A tyrosine on a helix marks one side of the site examined here on the DNA-directed RNA polymerase specialized sigma subunit sigma24 homolog from Eubacteriales. Beside it lies a hydrophobic patch bordered by acidic side chains. All structures and binding effects described here are predicted by computation, and none has been measured.

Target sequence: MEDKELIYKIQHGNKELLEILIEKYYDDIYRFCYYKTGNSSLSYDLTQETFLKLIKYIGTYKHRGKFKSYLITISMNVCNTYFDENKVELEELDDNQTYKENDSNELSRIEQKNSIDKALKELPEKQKEVIILKYYEDLKIKDISKILDEKVPTIKSRLKQGIEKLSRYLGKEDF

Starting minibinder, 65 residues: NEEELEKAFEKAFDEAKEEFEEDLKKAKEKGASKKEFEELKELFNAKLVLLKMRVRREVDRLNSQ

The two are predicted to dock like this:
């Protein structure tokens, strides 16, 4: 069932079909939250909040592109609100990442299987963000521009700079 | 471990149920509409689906290396 048809039915009383939307996009939203936060437990909480806000707003949703883009926009706002409310706590977590890893050693070990994930952690946040949206969430630059409220040339520049930095990081490790 | 994961999710289910029952009580005290009660039920059902997806993901993580 296409997203348009599914959403239309949900908007017109078939609320049980919300389960299908949640199941379809859960992993995409979790992945986005995880790359934003670096924390598995927090990512589950932010993923839940994203979908609960979706339920609150889906009744007035107008289809203006990919539904996934709309959902990522909600998730971005949820993550940003969390960061704004917990800025001091998040800075302390970054300083103590090694010592906050009670079960994070397993997460760090799993994430260390991917040299691209290590390289992404080295990028400036704004470059990492556009790379995640473009290549992990498979969004078009136009949609990324709307999500981030940045002009298309800015998005293209961040993608270019991020790819160049990743290439140098990965190329150096190949030597 | 799987046993600790199951207990944690049973606790999360019970907490969601208690929150839902409290929300219903508050809505009744405010004289909430039938639509408002249906919205609370929809949120509760959604929380249960989200818990299911978290369990599935954690089980998949434990089964992978």
């Amino acid at each position: 069932m296409e997203d348009k048809e599914l959403i239309y039915k949900i908007q017109h009383g078939n609320k049980e079909l919300l389960e299908i939307l949640i199941e379809k996009y859960y992993d995409d939203i979790y992945r986005f939250c995880y790359y934003k936060t670096g924390n598995s437990s927090l990512s589950y909480d932010l993923t839940q909040e994203t979908f609960l806000k979706l339920i609150k707003y889906i009744g007035t949703y107008k289809h203006r592109g990919k539904f996934k883009s709309y959902l990522i926009t909600i998730s971005m706002n949820v993550c940003n609100t969390y960061f704004d409310e917990n800025k001091v706590e998040l800075e302390e977590l970054d300083d103590n990442q090694t010592y906050k890893e009670n079960d994070s050693n397993e997460l760090s070990r799993i994430e260390q299987k991917n040299s691209i994930d290590k390289a992404l952690k080295e990028l400036p946040e704004k470059q990492k963000e556009v790379i995640i949206l473009k290549y992990y969430e498979d969004l078009k630059i136009k949609d990324i521009s709307k999500i981030l409220d940045e002009k298309v040339p800015t998005i293209k520049s961040r993608l270019k700079q991020g790819i160049e930095k990743l290439s140098r990081y990965l190329g150096k490790e190949d030597f | 471990n799987e046993e600790e994961l199951e207990k944690a999710f049973e606790k999360a289910f019970d907490e969601a149920k208690e929150e839902f029952e409290e929300d219903l009580k508050k809505a009744k005290e405010k004289g909430a509409s039938k639509k408002e009660f249906e919205e609370l039920k929809e949120l509760f059902n959604a929380k249960l689906v989200l818990l299911k997806m978290r369990v599935r993901r954690e089980v998949d993580r434990l089964n992978s290396q």

The binder meets the target through its second helix, where all mutations lie unless stated otherwise. Binder Leu50 sits among target Ile22, Tyr26, Gln48, Phe51 and Leu52, while binder Arg54, Arg57 and Glu58 gather around the tyrosine, target Tyr44.

Round 1 makes Glu42Thr, and predicted affinity rises. The glutamate forms a salt bridge with target Lys15, whereas threonine only grazes target Lys15, Leu18 and Ile55. These contacts do not explain the gain, though shedding a negative charge near an acidic surface may help. Thr42 is carried forward.

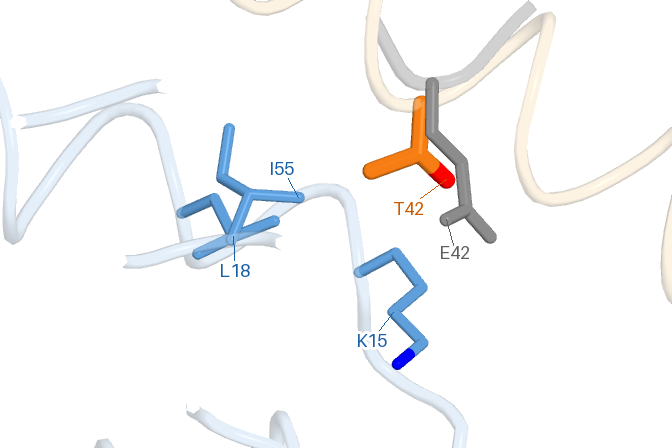
Glu42Thr is shown with the old side chain in gray, the new one in orange, and target Lys15, Leu18 and Ile55 in blue. Only one of the repeated predictions is pictured each time, with dashes for its possible hydrogen bonds; a bond that most other predictions lack is treated as absent in the text.

Round 2 combines Leu43Phe, Leu50Ile, Arg57Ser and Ser64Ala, leaving predicted affinity about level with the best design so far. Phe43 adds contact with target Leu52, while Ile50 loses target Tyr26. Ser57 trades a salt bridge with target Asp27 for a hydrogen bond to target Tyr44, and position 64 stays off the interface. Gains and losses may cancel, and the set is not kept.

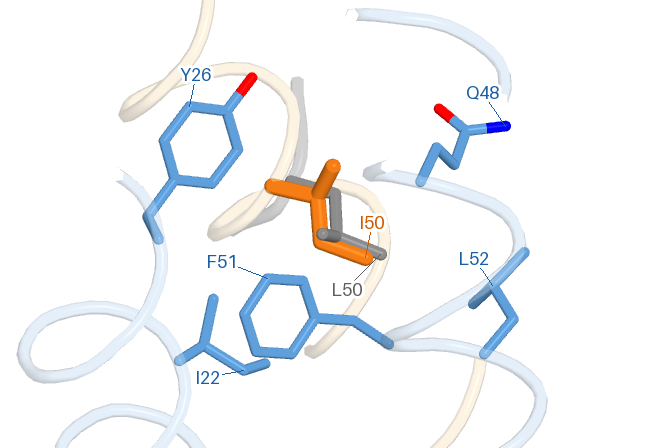
Leu50Ile is shown among target Ile22, Tyr26, Gln48, Phe51 and Leu52.

In round 3, Arg54Ile makes the modelled interaction much weaker. Arginine lies against target Tyr44, but the isoleucine variant cannot be placed reliably on the target. A short, branched side chain probably cannot replace arginine's reach and charge, so Arg54 stays.

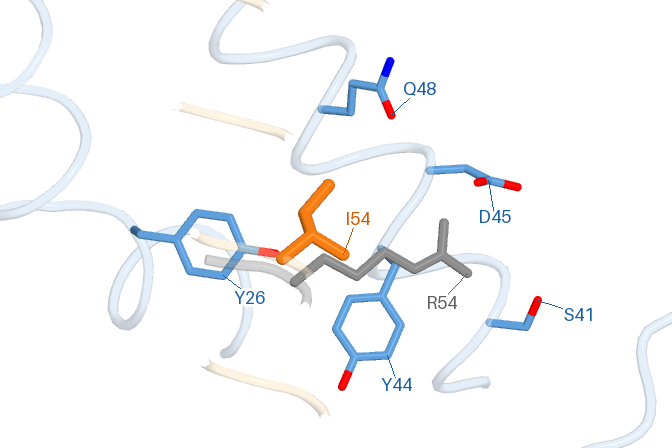
Arg54Ile is shown near target Tyr26, Tyr44, Asp45 and Gln48.

Round 4 introduces Ala46Met, Leu50His, Met53Tyr and Arg54Trp, and the modelled interface deteriorates sharply. The original residues span the hydrophobic patch and target Tyr44, with binder Met53 resting on target Glu23 and Tyr26. The variant has no dependable binding geometry and is dropped. Crowding is plausible, but no single mutation can be blamed.

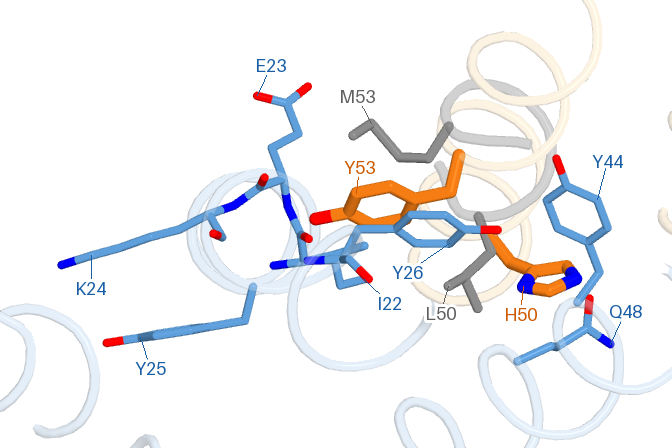
Met53Tyr and Leu50His are laid onto the earlier design's pose, near target Ile22, Glu23, Tyr26 and Gln48.

Round 5, with Leu43Phe, Leu50Ala, Arg57Tyr and Glu58Asp, is predicted to destabilize the complex greatly. The new contacts are too uncertain to interpret. Alanine would leave much of Leu50's hydrophobic space empty, although the two changes beside target Tyr44 could also contribute. None is retained.

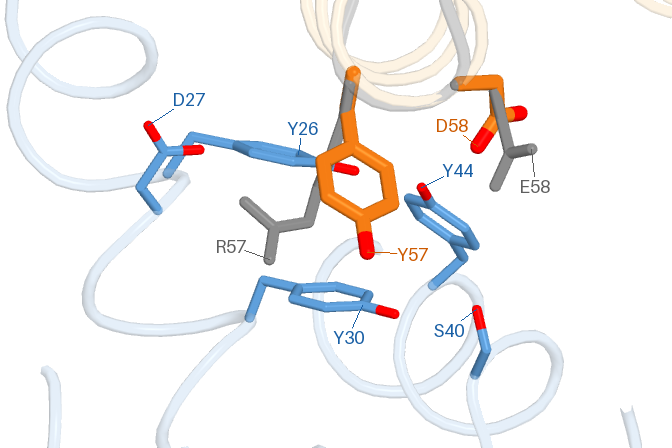
Arg57Tyr and Glu58Asp are overlaid on the earlier design's pose, beside target Asp27, Tyr30 and Tyr44.

Round 6 brings Leu50Trp, Arg54Val, Arg57Lys and Ser64Asp, and predicted affinity falls steeply. No trustworthy arrangement emerges, and the set is discarded. Tryptophan may overfill the leucine's space, while valine probably falls short of the arginine's contact with target Tyr44.

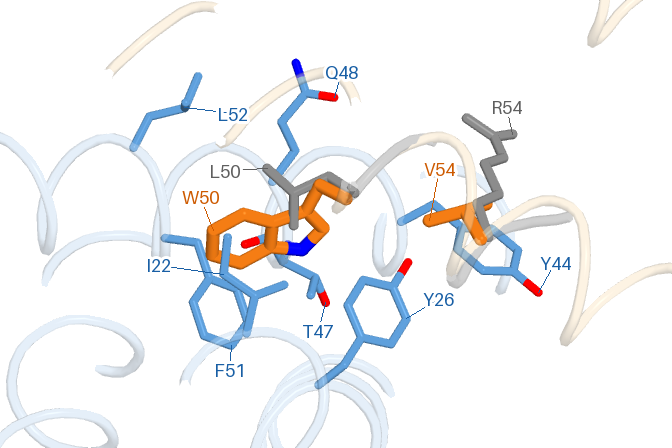
Leu50Trp and Arg54Val are superimposed on the earlier design's pose, with target Ile22, Tyr26, Tyr44 and Phe51.

The round 7 variant, carrying Ala46Leu, Arg54Met, Glu58Asp and Gln65Ile, is far inferior by the score. Leu46 presses on target Leu18, Glu19 and Ile55, where alanine makes only light contact with the surface, and Ile65, in the terminal loop, reaches target Ile110. Met54 and Asp58 still meet target Tyr44. However, the binder shifts, and its Lys52 loses a salt bridge with target Glu19. Added hydrophobic contact apparently does not compensate for the shift or the missing arginine, and the variant is set aside.

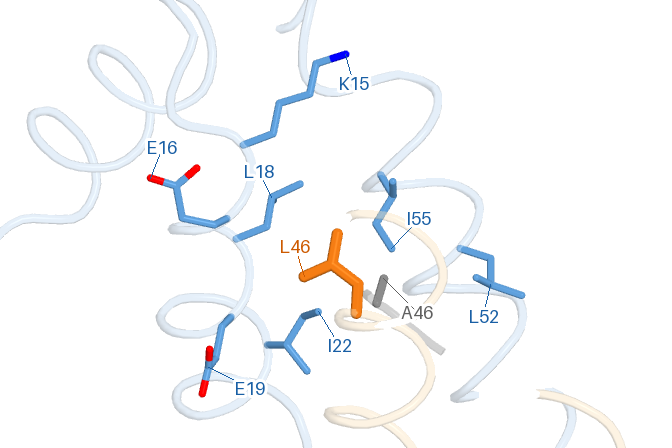
Ala46Leu is shown with target Leu18, Glu19, Ile22, Leu52 and Ile55.

Round 8 tests Val49Thr, and the modelled interaction is essentially unchanged. Both side chains lie against target Glu19 and Ile22, probably because threonine shares valine's branched shape. The best design so far keeps valine.

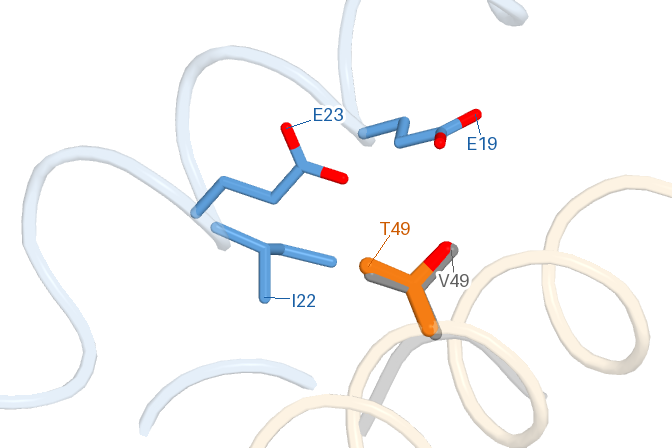
Val49Thr is shown beside target Glu19, Ile22 and Glu23.

Round 9 tests Arg54Gly, and predicted affinity drops sharply. The side chain that covers target Tyr44 is gone, and the binder's placement becomes uncertain. Glycine may also loosen the helix. The arginine is retained.

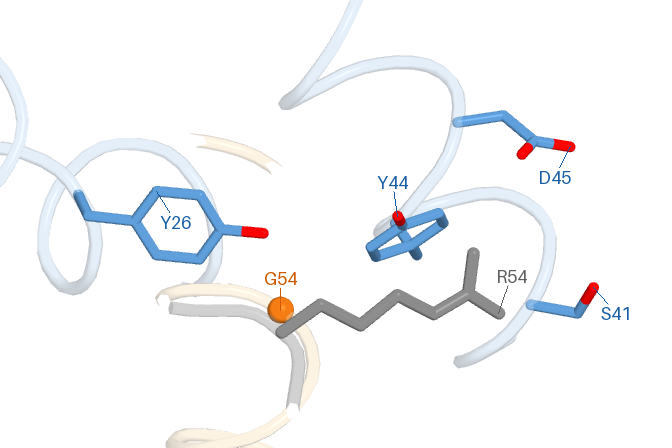
Arg54Gly is shown with target Tyr26, Ser41, Tyr44 and Asp45.

With Ala46Arg, Leu50Lys, Arg57Lys and Gln65Phe in round 10, the modelled interaction gets much weaker. No reliable complex is obtained, and the mutations are dropped. Lysine in place of Leu50 would put a charge against target Ile22, Phe51 and Leu52, a likely cost that this combination does not isolate.

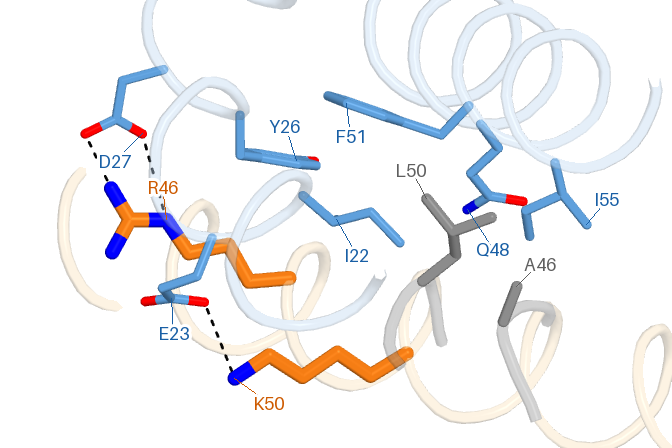
Leu50Lys and Ala46Arg are shown near target Ile22, Tyr26, Phe51 and Ile55.

Round 11 makes Val49Asn, and the modelled interface deteriorates. Asparagine keeps contact with target Glu19 but loses target Ile22, suggesting that it lacks the fit shared by valine and threonine. Further along, the salt bridge from binder Lys52 to target Glu23 disappears, as do binder Arg57's contact with target Tyr30 and binder Glu58's hydrogen bond to target Tyr44. The mutation is not kept.

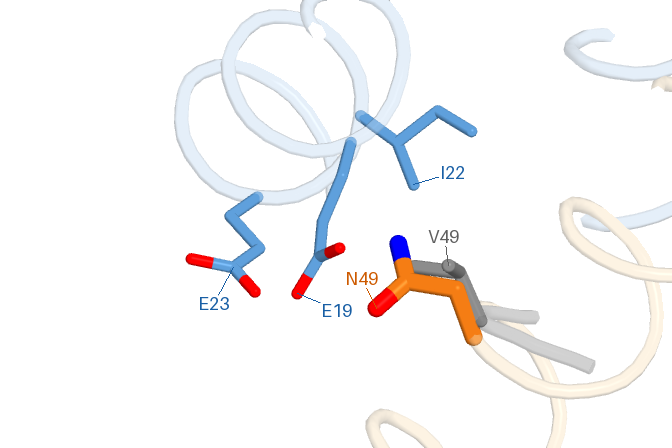
Val49Asn is shown beside target Glu19, Ile22 and Glu23.

Round 12 combines Leu43Val, Val49Thr, Arg57Ser and Arg61Ala, and the modelled interface improves. Val43 only brushes target Leu52 and Ile55, where leucine rests on the latter, and Thr49 preserves valine's contacts. Ser57 gives up target Asp27 and Tyr30 but hydrogen bonds to target Tyr44, while binder Glu58 loses its own bond to that residue. Arg61, paired with target Glu106 at the start, has no stable partner by this stage, and neither does Ala61. The contacts do not single out a cause. All four mutations enter the best design so far.

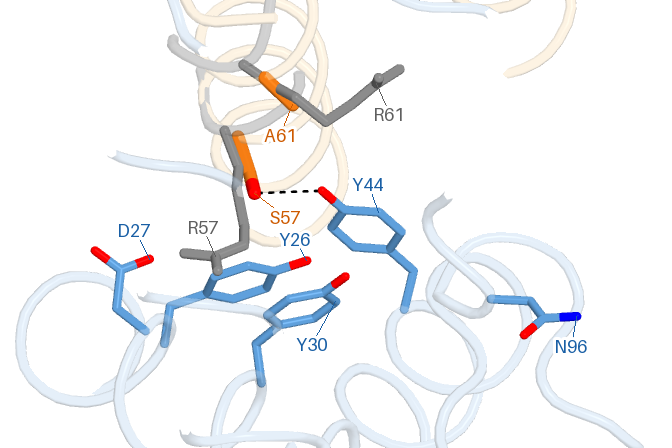
Arg57Ser and Arg61Ala are shown with target Tyr26, Asp27, Tyr30 and Tyr44.

In round 13, Arg54Met is predicted to destabilize the complex substantially. In the best design so far, Arg54 both lies on target Tyr44 and forms a salt bridge with target Asp45. Methionine keeps the ring contact but cannot make the bridge, and binder Glu58's restored hydrogen bond to target Tyr44 does not offset the loss. This suggests that charge matters as well as length, and Arg54 remains.

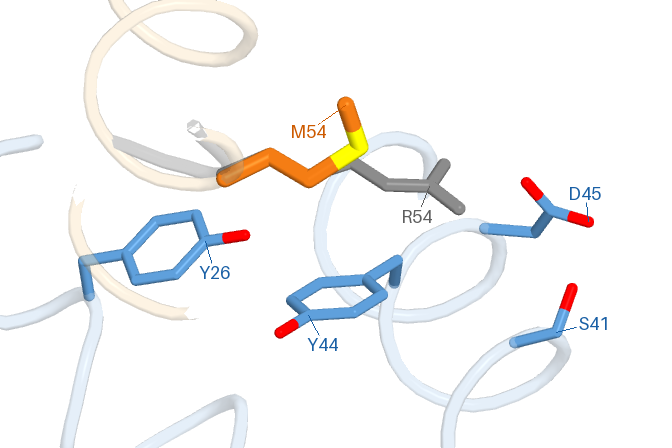
Arg54Met is shown near target Tyr26, Ser41, Tyr44 and Asp45.

Round 14 introduces Met53Lys, and predicted affinity falls markedly. Lysine still touches target Glu23 and Tyr26, but the binder moves and its Lys52 loses the salt bridges to target Glu19 and Glu23. The new charge may compete with its neighbour, or suit the aromatic surface less well than methionine, which is retained.

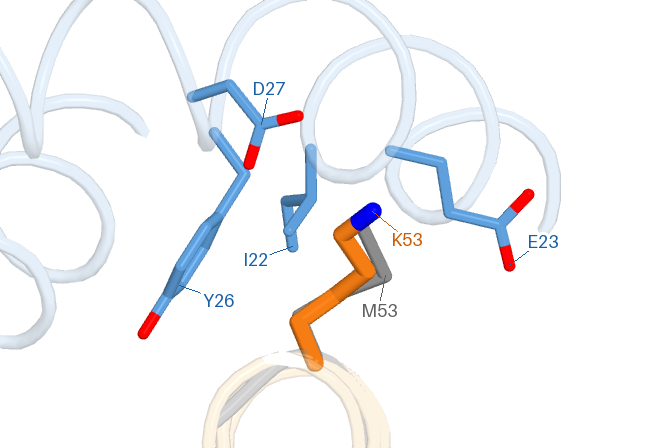
Met53Lys is shown among target Ile22, Glu23, Tyr26 and Asp27.

Round 15 joins Leu24Val, Ala32Gly, Lys52Arg and Ser57Lys, and the result is comparable by the score. Binder positions 24, in the first helix, and 32, in a loop, make no lasting target contact. Arg52 preserves the bridges to target Glu19 and Glu23. Lys57 exchanges serine's hydrogen bond for a salt bridge with target Asp27 and contact with target Tyr30, apparently an even trade. The set is not adopted.

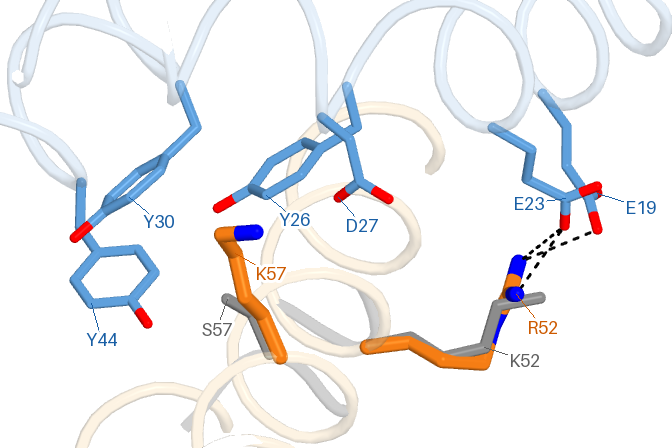
Ser57Lys and Lys52Arg are shown with target Glu19, Glu23, Asp27, Tyr30 and Tyr44.

In round 16, Arg54Val makes the modelled interaction far weaker. The variant finds no well-defined position on the target. Valine cannot pair with target Asp45 and is probably too short to cover target Tyr44, so the mutation is rejected.

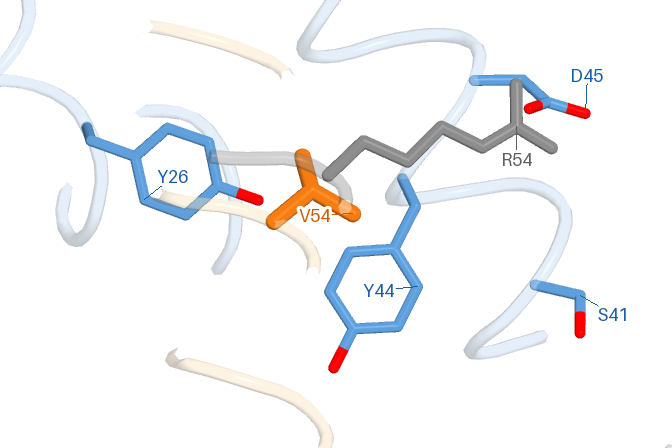
Arg54Val is shown beside target Tyr26, Ser41, Tyr44 and Asp45.

The best design overall comes from round 12 and carries Glu42Thr, Leu43Val, Val49Thr, Arg57Ser and Arg61Ala. It is far superior to the starting design by the score, and its interface is predicted with confidence.

Final sequence: NEEELEKAFEKAFDEAKEEFEEDLKKAKEKGASKKEFEELKTVFNAKLTLLKMRVRSEVDALNSQ

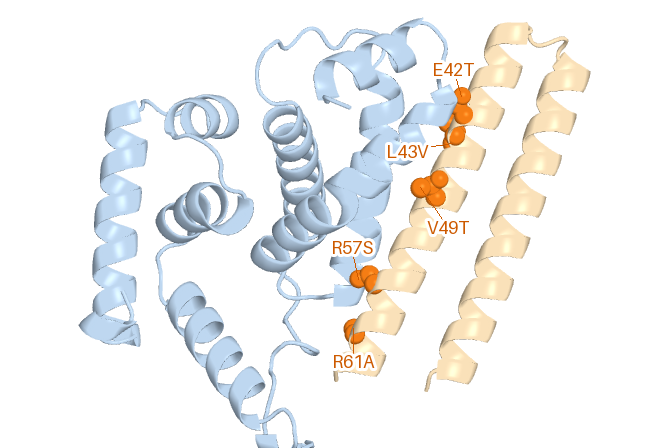
The final complex is shown with the target in pale blue, the binder in pale orange, and side chains that differ from the start as orange spheres.

The predictions favor a helix with a hydrophobic centre flanked by positive charges that meet the target's acids. The clearest preference is for arginine at binder position 54, against target Tyr44 and Asp45, where isoleucine, glycine, methionine and valine each bring a large predicted loss. Binder position 53 favors methionine over lysine against target Glu23 and Tyr26. Leucine at position 50 fills the hydrophobic patch, and isoleucine appears tolerable. Variants with small, aromatic or charged residues there fare much worse, though always alongside other mutations.

Around this centre, the models favor valine or threonine over asparagine at binder position 49, against target Ile22, and accept lysine or arginine at 52, facing target Glu19 and Glu23. Position 57 accommodates either serine bonded to target Tyr44 or a long basic residue reaching target Asp27. In the final model, binder Arg56 pairs with that aspartate, while binder Lys47 and Glu58 rest on target Leu52 and Tyr44, respectively. At the edge, threonine is preferred to glutamate at binder position 42. The predictions argue against replacing Arg54, putting charge into the hydrophobic centre, or enlarging several central side chains at once.